Replacements in a nanobody against a bacterial IS200-like transposase domain

The target is a bacterial transposase IS200-like domain-containing protein, with this sequence: MRIQHLNHSTYQHQYHIVWGTRGRRKILQSYVLPELKKSLHNTCKKYPTLWIDTVNTDQDHVHLQMGIPPNITVADAVQKLKACSSFALQKRFKFIREIYLEKDGIWSVGYFSSTIGLNETQLRKYIQWQGKRDKPRQFKLF

The starting nanobody, numbered sequentially along its chain: QVQLQESGGGLVQPGGSLRLSCAASGTDRILEDAGWYRQAPGKERELVASIDFEDHIYYAESVEGRFTISRDNVKNTLYLQMNSLKPEDTAMYYCRDSDTESWGQGTQVTVSS

Predicted structure:
Amino acid sequence: MRIQHLNHSTYQHQYHIVWGTRGRRKILQSYVLPELKKSLHNTCKKYPTLWIDTVNTDQDHVHLQMGIPPNITVADAVQKLKACSSFALQKRFKFIREIYLEKDGIWSVGYFSSTIGLNETQLRKYIQWQGKRDKPRQFKLF
Amino acid sequence: QVQLQESGGGLVQPGGSLRLSCAASGTDRILEDAGWYRQAPGKERELVASIDFEDHIYYAESVEGRFTISRDNVKNTLYLQMNSLKPEDTAMYYCRDSDTESWGQGTQVTVSS
Repeated sequence: MRIQHLNHSTYQHQYHIVWGTRGRRKILQSYVLPELKKSLHNTCKKYPTLWIDTVNTDQDHVHLQMGIPPNITVADAVQKLKACSSFALQKRFKFIREIYLEKDGIWSVGYFSSTIGLNETQLRKYIQWQGKRDKPRQFKLF
Repeated sequence: QVQLQESGGGLVQPGGSLRLSCAASGTDRILEDAGWYRQAPGKERELVASIDFEDHIYYAESVEGRFTISRDNVKNTLYLQMNSLKPEDTAMYYCRDSDTESWGQGTQVTVSS
């Protein structure tokens, strides 16, 4: 199903989704970003009802603004995005493989999501909190 | 098979500088994907700095701004310039060729007053 048809025919929630790198390692260097963005968009090609509007990053986290249809949970969408991007970055950038030993992936467990915009304070608080705990949790604002 | 020989380690006071070298031999191919690692006593070996064939560079957060990785493709040699050294930098330093997964034998860096 094409994402544009859903956007024209039915209401679809726009999600703001944030997750961080494991251990808050600053692996998302400027030269890594093109491959990261490519891998996230390739996930949407494989699952075409997902549609990414924007990708923003800092060196240790990703912020997506994207549409997710109501028959797919945010958790399922995030899992697909994380798996694809972790594989692509470790394949392309040997230093990333060597930092993370490939076995556990490059992303922290869990994510932050909201159906309204995020501010920088919420983002910073979540990333700091996740970095201090070993068990980040999925949670949704609203 | 590539052989890697590190040199340039030694004893230095805090705030001092050292330049490590890693000479590659046994191949006519240049080091394309290579890095410096270190291992302190009782700790696991950690990546300090890396450089790839496109000159993309990564530094561990603990050394960023103080250490500089570079290479000389004519001499087939990898360098690590270490400035503002701290006691926490004390470790055995190893050169690695990521393409062949080869290691050098290491060079000791000791930072103490």

All structures and changes in binding described here are computed predictions, and none has been confirmed by measurement.

Trial 1. The starting design is the first template, the best design so far, and it receives Phe53Asp/Tyr58Trp in CDR2. Phe53 has no steady target contact, while Tyr58 rests against target Phe95 and Ile99. This variant shows a large gain in predicted affinity and becomes the template. Trp58 keeps the old contacts, reaches target Gln29 and hydrogen-bonds to the backbone of target Lys26, although binder Leu47 loses touch with target Ile99. Asp53 makes no lasting contact, so the likelier contributor is the indole, with its broad face and NH donor, but the pairing leaves that unproven.

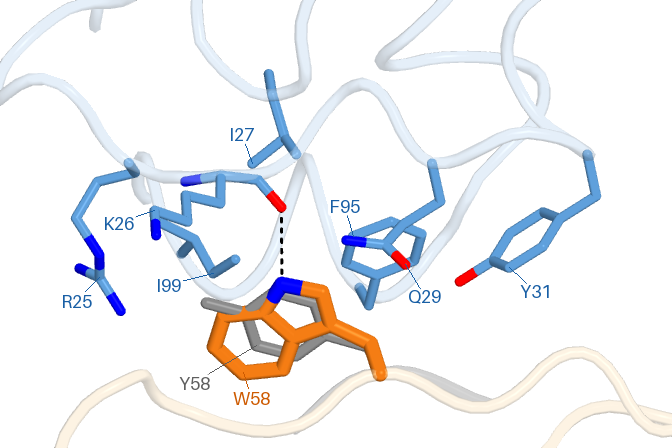
Tyr58Trp near target Lys26, Gln29, Phe95 and Ile99, with the old side chain gray, the new one orange and target residues blue. Throughout, dashed lines are the polar contacts of just the one model drawn; the text goes by what most predictions agree on, which may be fewer bonds.

Trial 2. Asp33Asn removes a negative charge from CDR1, where Asp33 forms a salt bridge with target Lys94. The binder carrying it is predicted to outperform the template, and the replacement is kept. Asn33 lies against that lysine without an ion pair. Binder Asp99 already pairs with target Lys94, so another carboxylate may not repay the cost of shedding its water.

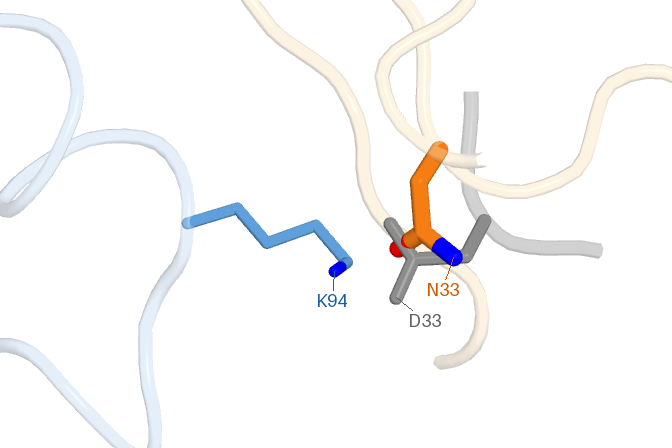
Asp33Asn beside target Lys94.

Trial 3. Trp58Ser/Arg96Tyr alters CDR2 and CDR3. In the template, Trp58 touches target Arg25, Gln29, Phe95 and Ile99 and bonds to the Lys26 backbone, while Arg96 forms a salt bridge with target Glu98. Against the target, the variant is predicted to perform far worse, and the template stands. No reliable bound arrangement emerges. Serine cannot cover the indole's surface and tyrosine lacks arginine's charge, so either loss could be responsible.

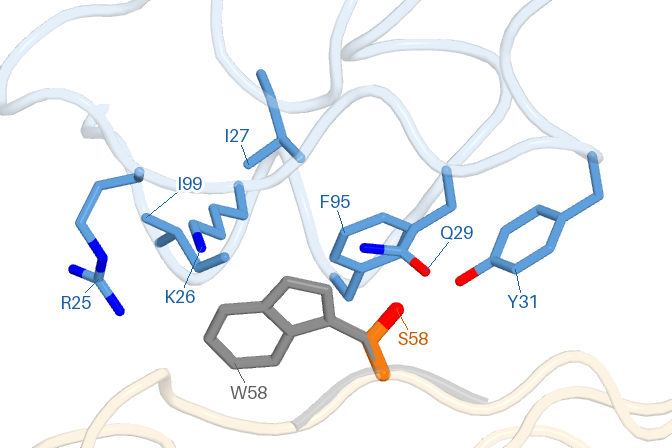
Trp58Ser, overlaid on the template's pose, near target Arg25, Lys26, Gln29, Phe95 and Ile99.

Trial 4. Asn33Asp/Asp99Gly changes the residues around target Lys94: Asn33 leans on it, and Asp99 in CDR3 pairs with its charge. The result is a large loss in computed affinity, and neither replacement is kept. Asp33 touches the lysine and makes a backbone hydrogen bond with it, but Gly99 has no steady contact. Binder Tyr37 and Arg96 also lose their bonds to target Glu98, and Trp58 leaves target Arg25. Beyond undoing trial 2, the pair removes a salt bridge and may loosen CDR3 through glycine's flexibility.

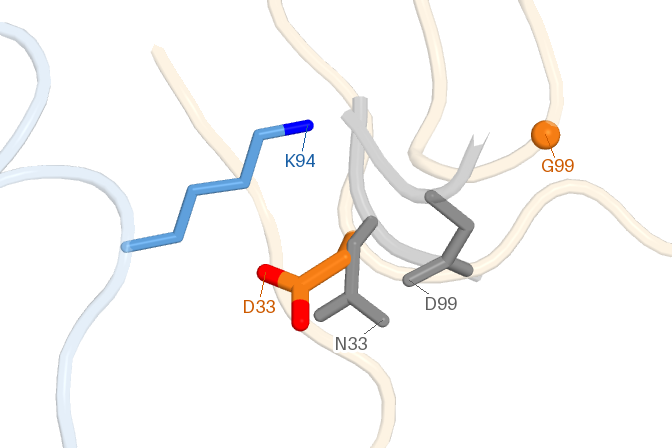
Asn33Asp/Asp99Gly around target Lys94.

Trial 5. Ser98Phe/Glu101Lys falls within CDR3. Binder Ser98 hydrogen-bonds to target Glu98, and Glu101 has no regular partner on the target. This binder outperforms the template in predicted binding, so both replacements are carried forward. Phe98 settles against target Lys94 and Glu98, while Lys101 remains out of steady contact. Charged side chains have nonpolar stems, and covering them with a ring may be worth more than the serine's hydrogen bond. The charge reversal at binder position 101 could also contribute.

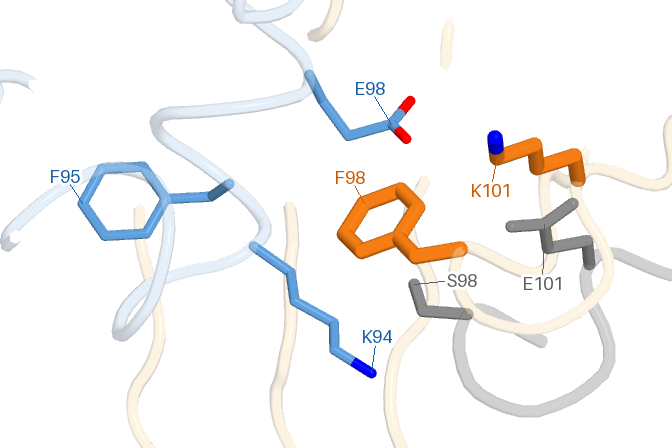
Ser98Phe/Glu101Lys, with target Lys94, Phe95 and Glu98.

Trial 6. Asn33Val/Asp99Glu makes the binder residue resting on target Lys94 nonpolar and lengthens the acid that pairs with it. The variant is expected to bind far worse than the template and is dropped. The model cannot place it on the target with confidence. Glutamate's extra methylene may misalign the salt bridge, or valine may be a poor neighbor for the lysine's charge; this trial cannot separate the two.

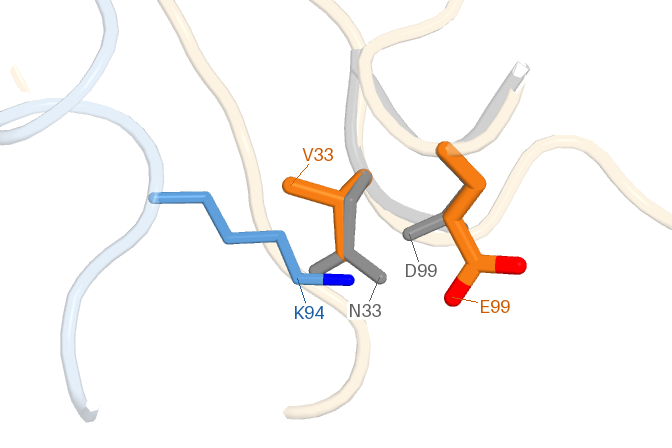
Asn33Val/Asp99Glu, overlaid on the template's pose, beside target Lys94.

Trial 7. His56Trp/Phe98His exchanges one ring for another at two sites. His56 in CDR2 lies against target Tyr31, and Phe98 covers target Lys94 and Glu98. Predicted affinity falls sharply, leaving the template unchanged. With no dependable complex to inspect, the reasons are tentative: tryptophan may be too bulky beside the tyrosine, and the smaller, more polar histidine may cover the target's side chains less well.

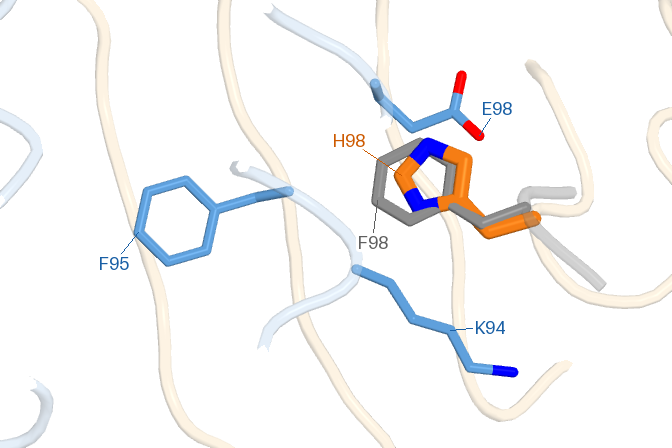
Phe98His near target Lys94, Phe95 and Glu98.

Trial 8. His56Leu/Arg96Lys replaces the ring touching target Tyr31 and the arginine paired with target Glu98. The binder carrying both underperforms the template by a wide margin in the prediction and is set aside. Its position on the target is uncertain. Lysine preserves the positive charge, whereas leucine gives up both a flat ring and hydrogen-bonding ability, which makes Leu56 the more plausible culprit.

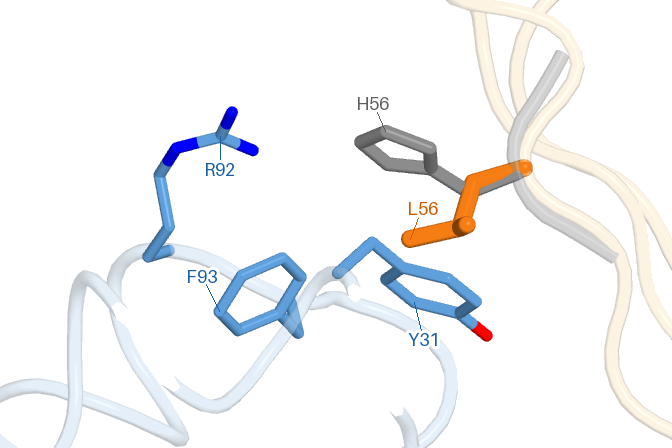
His56Leu, overlaid on the template's pose, near target Tyr31, Arg92 and Phe93.

Trial 9. Asn33Met, made alone, puts a longer, nonpolar side chain where asparagine meets target Lys94. The variant is predicted to perform far worse than the template, which is retained. No convincing binding mode is found. Here the effect belongs to a single replacement, and it suggests that this CDR1 site has little room for a long side chain or little tolerance for a greasy one.

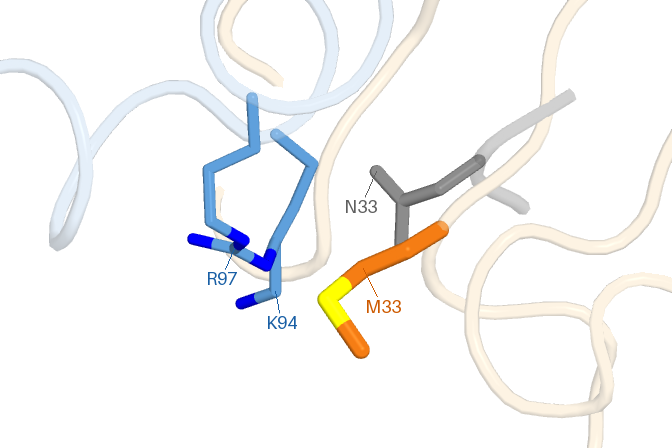
Asn33Met near target Lys94 and Arg97.

Trial 10. Arg96His changes only the binder residue that forms a salt bridge with target Glu98. It brings a large loss in modelled affinity and is not adopted. The variant has no well-defined placement on the target. Histidine is shorter than arginine and mostly uncharged at neutral pH, so the site probably needs reach, positive charge or both.

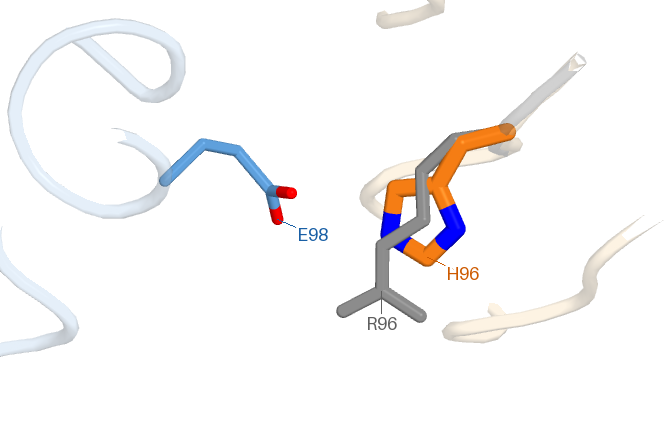
Arg96His, overlaid on the template's pose, beside target Glu98.

Trial 11. Asn33Asp/Arg96Lys revisits two replacements in a new combination. In the template, Asn33 touches target Lys94 and Arg96 pairs with target Glu98. This binder roughly matches the template in predicted binding, and the template stays. Asp33 rests on the lysine and forms a salt bridge with it, Lys96 does the same with the glutamate, and binder Phe98 gains contact with target Phe95. Lysine thus seems able to stand in for arginine, which strengthens the suspicion about Leu56 in trial 8. The contacts do not explain why Asp33, disfavored in trial 2, carries no net cost here.

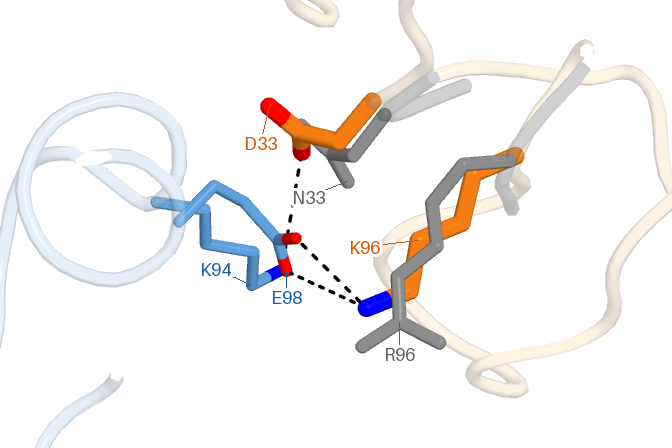
Asn33Asp/Arg96Lys with target Lys94 and Glu98.

Trial 12. Asp99Phe puts an aromatic ring in place of the CDR3 acid paired with target Lys94. The variant is computed to bind far worse than the template and is discarded. It cannot be positioned reliably. A ring beside this lysine is accepted at binder position 98, but at position 99 it removes an ion pair and adds bulk. Together with trials 4 and 6, this points to a preference for a short acid.

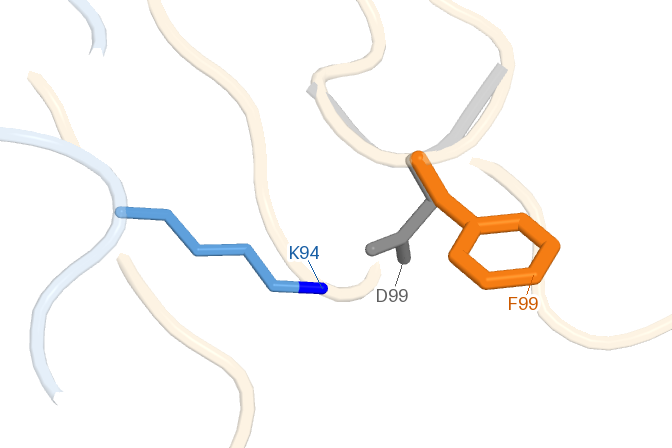
Asp99Phe, overlaid on the template's pose, beside target Lys94.

Trial 13. Ser50Tyr/Phe98Arg enlarges a CDR2 serine that only grazes target Phe95 and replaces the ring lying on target Lys94 and Glu98. Predicted affinity drops steeply, so the template holds. Tyr50 does press against target Phe95, and Arg98 contacts target Glu98 and forms salt bridges with it and with Glu102. However, Arg98 also sits near the positive target Arg97 and no longer covers Lys94. Repulsion, lost ring contact or crowding by the tyrosine may outweigh the new interactions, a reminder that added salt bridges do not guarantee a gain.

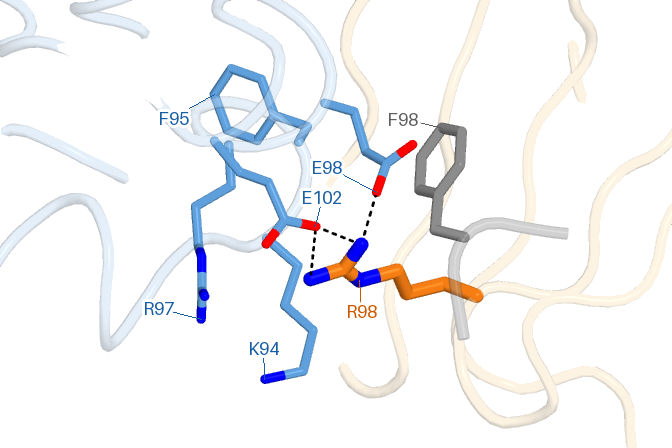
Phe98Arg among target Lys94, Arg97, Glu98 and Glu102.

Trial 14. Asn33Ser/Ile57Val shortens two side chains. Asn33 rests on target Lys94, and Ile57 in CDR2 makes a backbone hydrogen bond with target Tyr31. The variant about equals the template in expected binding, and neither replacement is carried forward. Ser33 only brushes the lysine, Val57 keeps the hydrogen bond, and binder Arg96 and Phe98 gain close contact with target Glu98 and Phe95, respectively. A main-chain bond can survive a modest change of side chain, and the added contacts may offset what serine gives up.

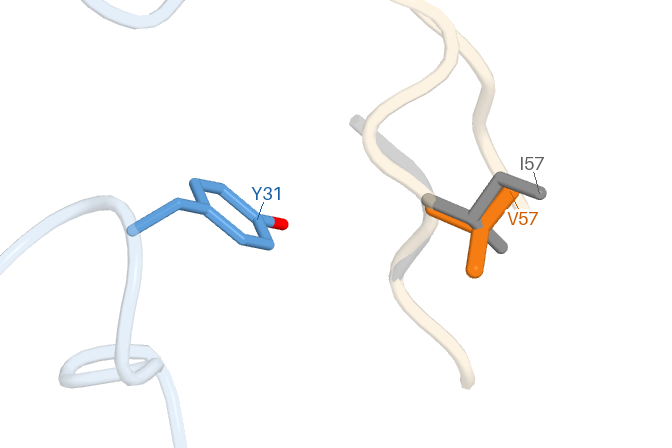
Ile57Val beside target Tyr31.

Trial 15. His56Ser/Asp99Glu shrinks the binder residue against target Tyr31 and extends the one paired with target Lys94. It is predicted to perform far worse than the template, which remains in place. The model settles on no trustworthy complex. Serine would leave the tyrosine largely uncovered, and glutamate may overshoot the lysine. Each echoes earlier losses at its position, but neither is tested alone.

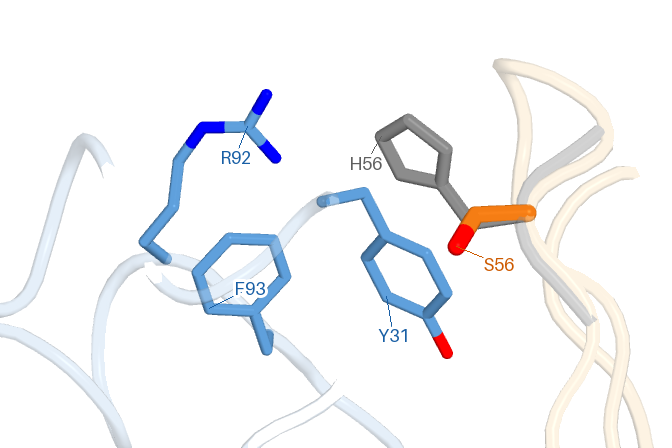
His56Ser, overlaid on the template's pose, near target Tyr31, Arg92 and Phe93.

Trial 16. Asn33Thr places a small, branched, polar residue where asparagine touches target Lys94. Predicted affinity is essentially unchanged, and the template keeps Asn33. Thr33 maintains the lysine contact, while binder Arg96 gains packing against target Glu98 and Phe98 reaches target Phe95. Threonine has nearly valine's shape, so branching is unlikely to explain trial 6; the missing hydroxyl or the accompanying Glu99 is more likely.

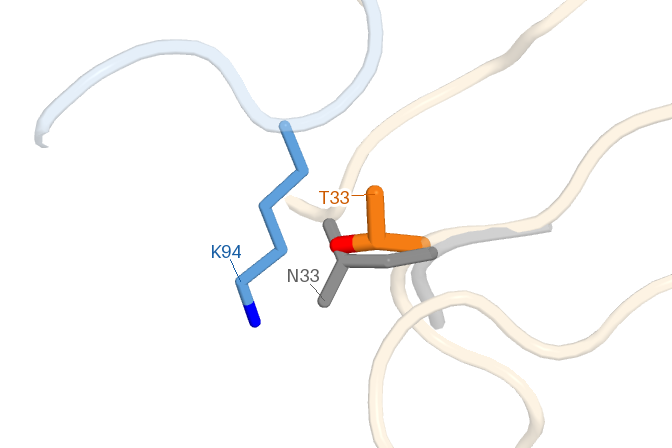
Asn33Thr beside target Lys94.

Trial 17. Phe98Thr/Asp99Phe shifts the aromatic ring one step along CDR3, replacing both the cover over target Lys94 and Glu98 and the acid paired with Lys94. This binder falls far below the template in predicted binding and is not kept. Its bound arrangement is unresolved. Asp99Phe alone produces a large predicted loss in trial 12, so it could account for this one, and threonine's own effect is unknown.

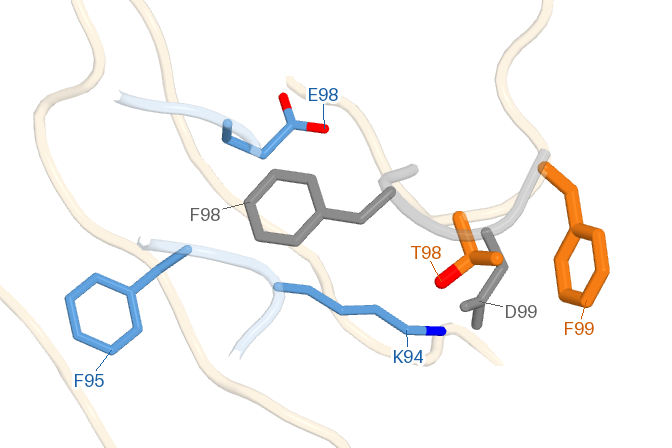
Phe98Thr/Asp99Phe, overlaid on the template's pose, near target Lys94, Phe95 and Glu98.

The best design overall is the template from trial 5, carrying Asp33Asn/Phe53Asp/Tyr58Trp/Ser98Phe/Glu101Lys. It is predicted to bind far better than the starting design, with a confidently modelled interface. Its sequence is: QVQLQESGGGLVQPGGSLRLSCAASGTDRILENAGWYRQAPGKERELVASIDDEDHIWYAESVEGRFTISRDNVKNTLYLQMNSLKPEDTAMYYCRDFDTKSWGQGTQVTVSS

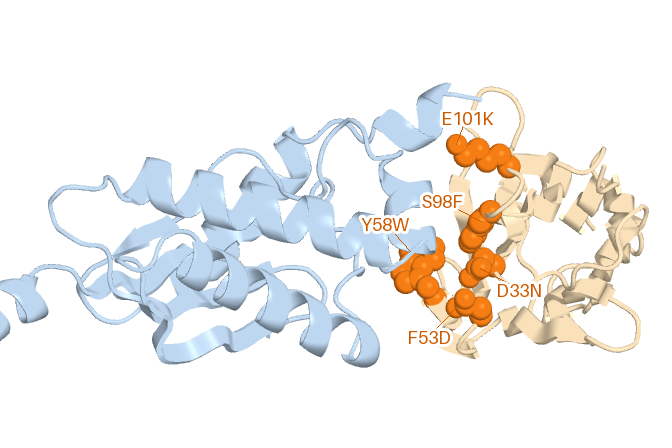
The whole final complex, with the target pale blue, the binder pale orange and side chains that differ from the start as orange spheres.

The predictions favor a binder that meets the target's helical Lys94 and Glu98 with both charge and nonpolar cover. That means a short acid, aspartate, at binder position 99 for the lysine, a long positive side chain at 96 for the glutamate, and phenylalanine at 98 lying across both. Arginine is the established choice at 96, with lysine tolerated in one combination. Position 33 suits a small polar residue such as asparagine or threonine, or serine in the pairing tried.

In CDR2, the predictions favor tryptophan at 58, spanning target Phe95, Ile99 and the loop around Lys26 and Gln29. Histidine is best retained at 56 against target Tyr31, although its alternatives appear only in pairs, while 57 works through a backbone bond with either isoleucine or valine. The remaining contacts go untested: binder Tyr37 with target Glu98, Glu54 with Arg92, Glu61 with Lys26, and Glu44 with Phe139.

The clearest things to avoid, each predicted to be very costly alone, are methionine at binder position 33, histidine at 96 and phenylalanine at 99. Paired replacements also caution against shrinking Trp58, exchanging Asp99 for glycine or glutamate, and combining a bulky residue at 50 with a positive charge at 98, close to target Arg97.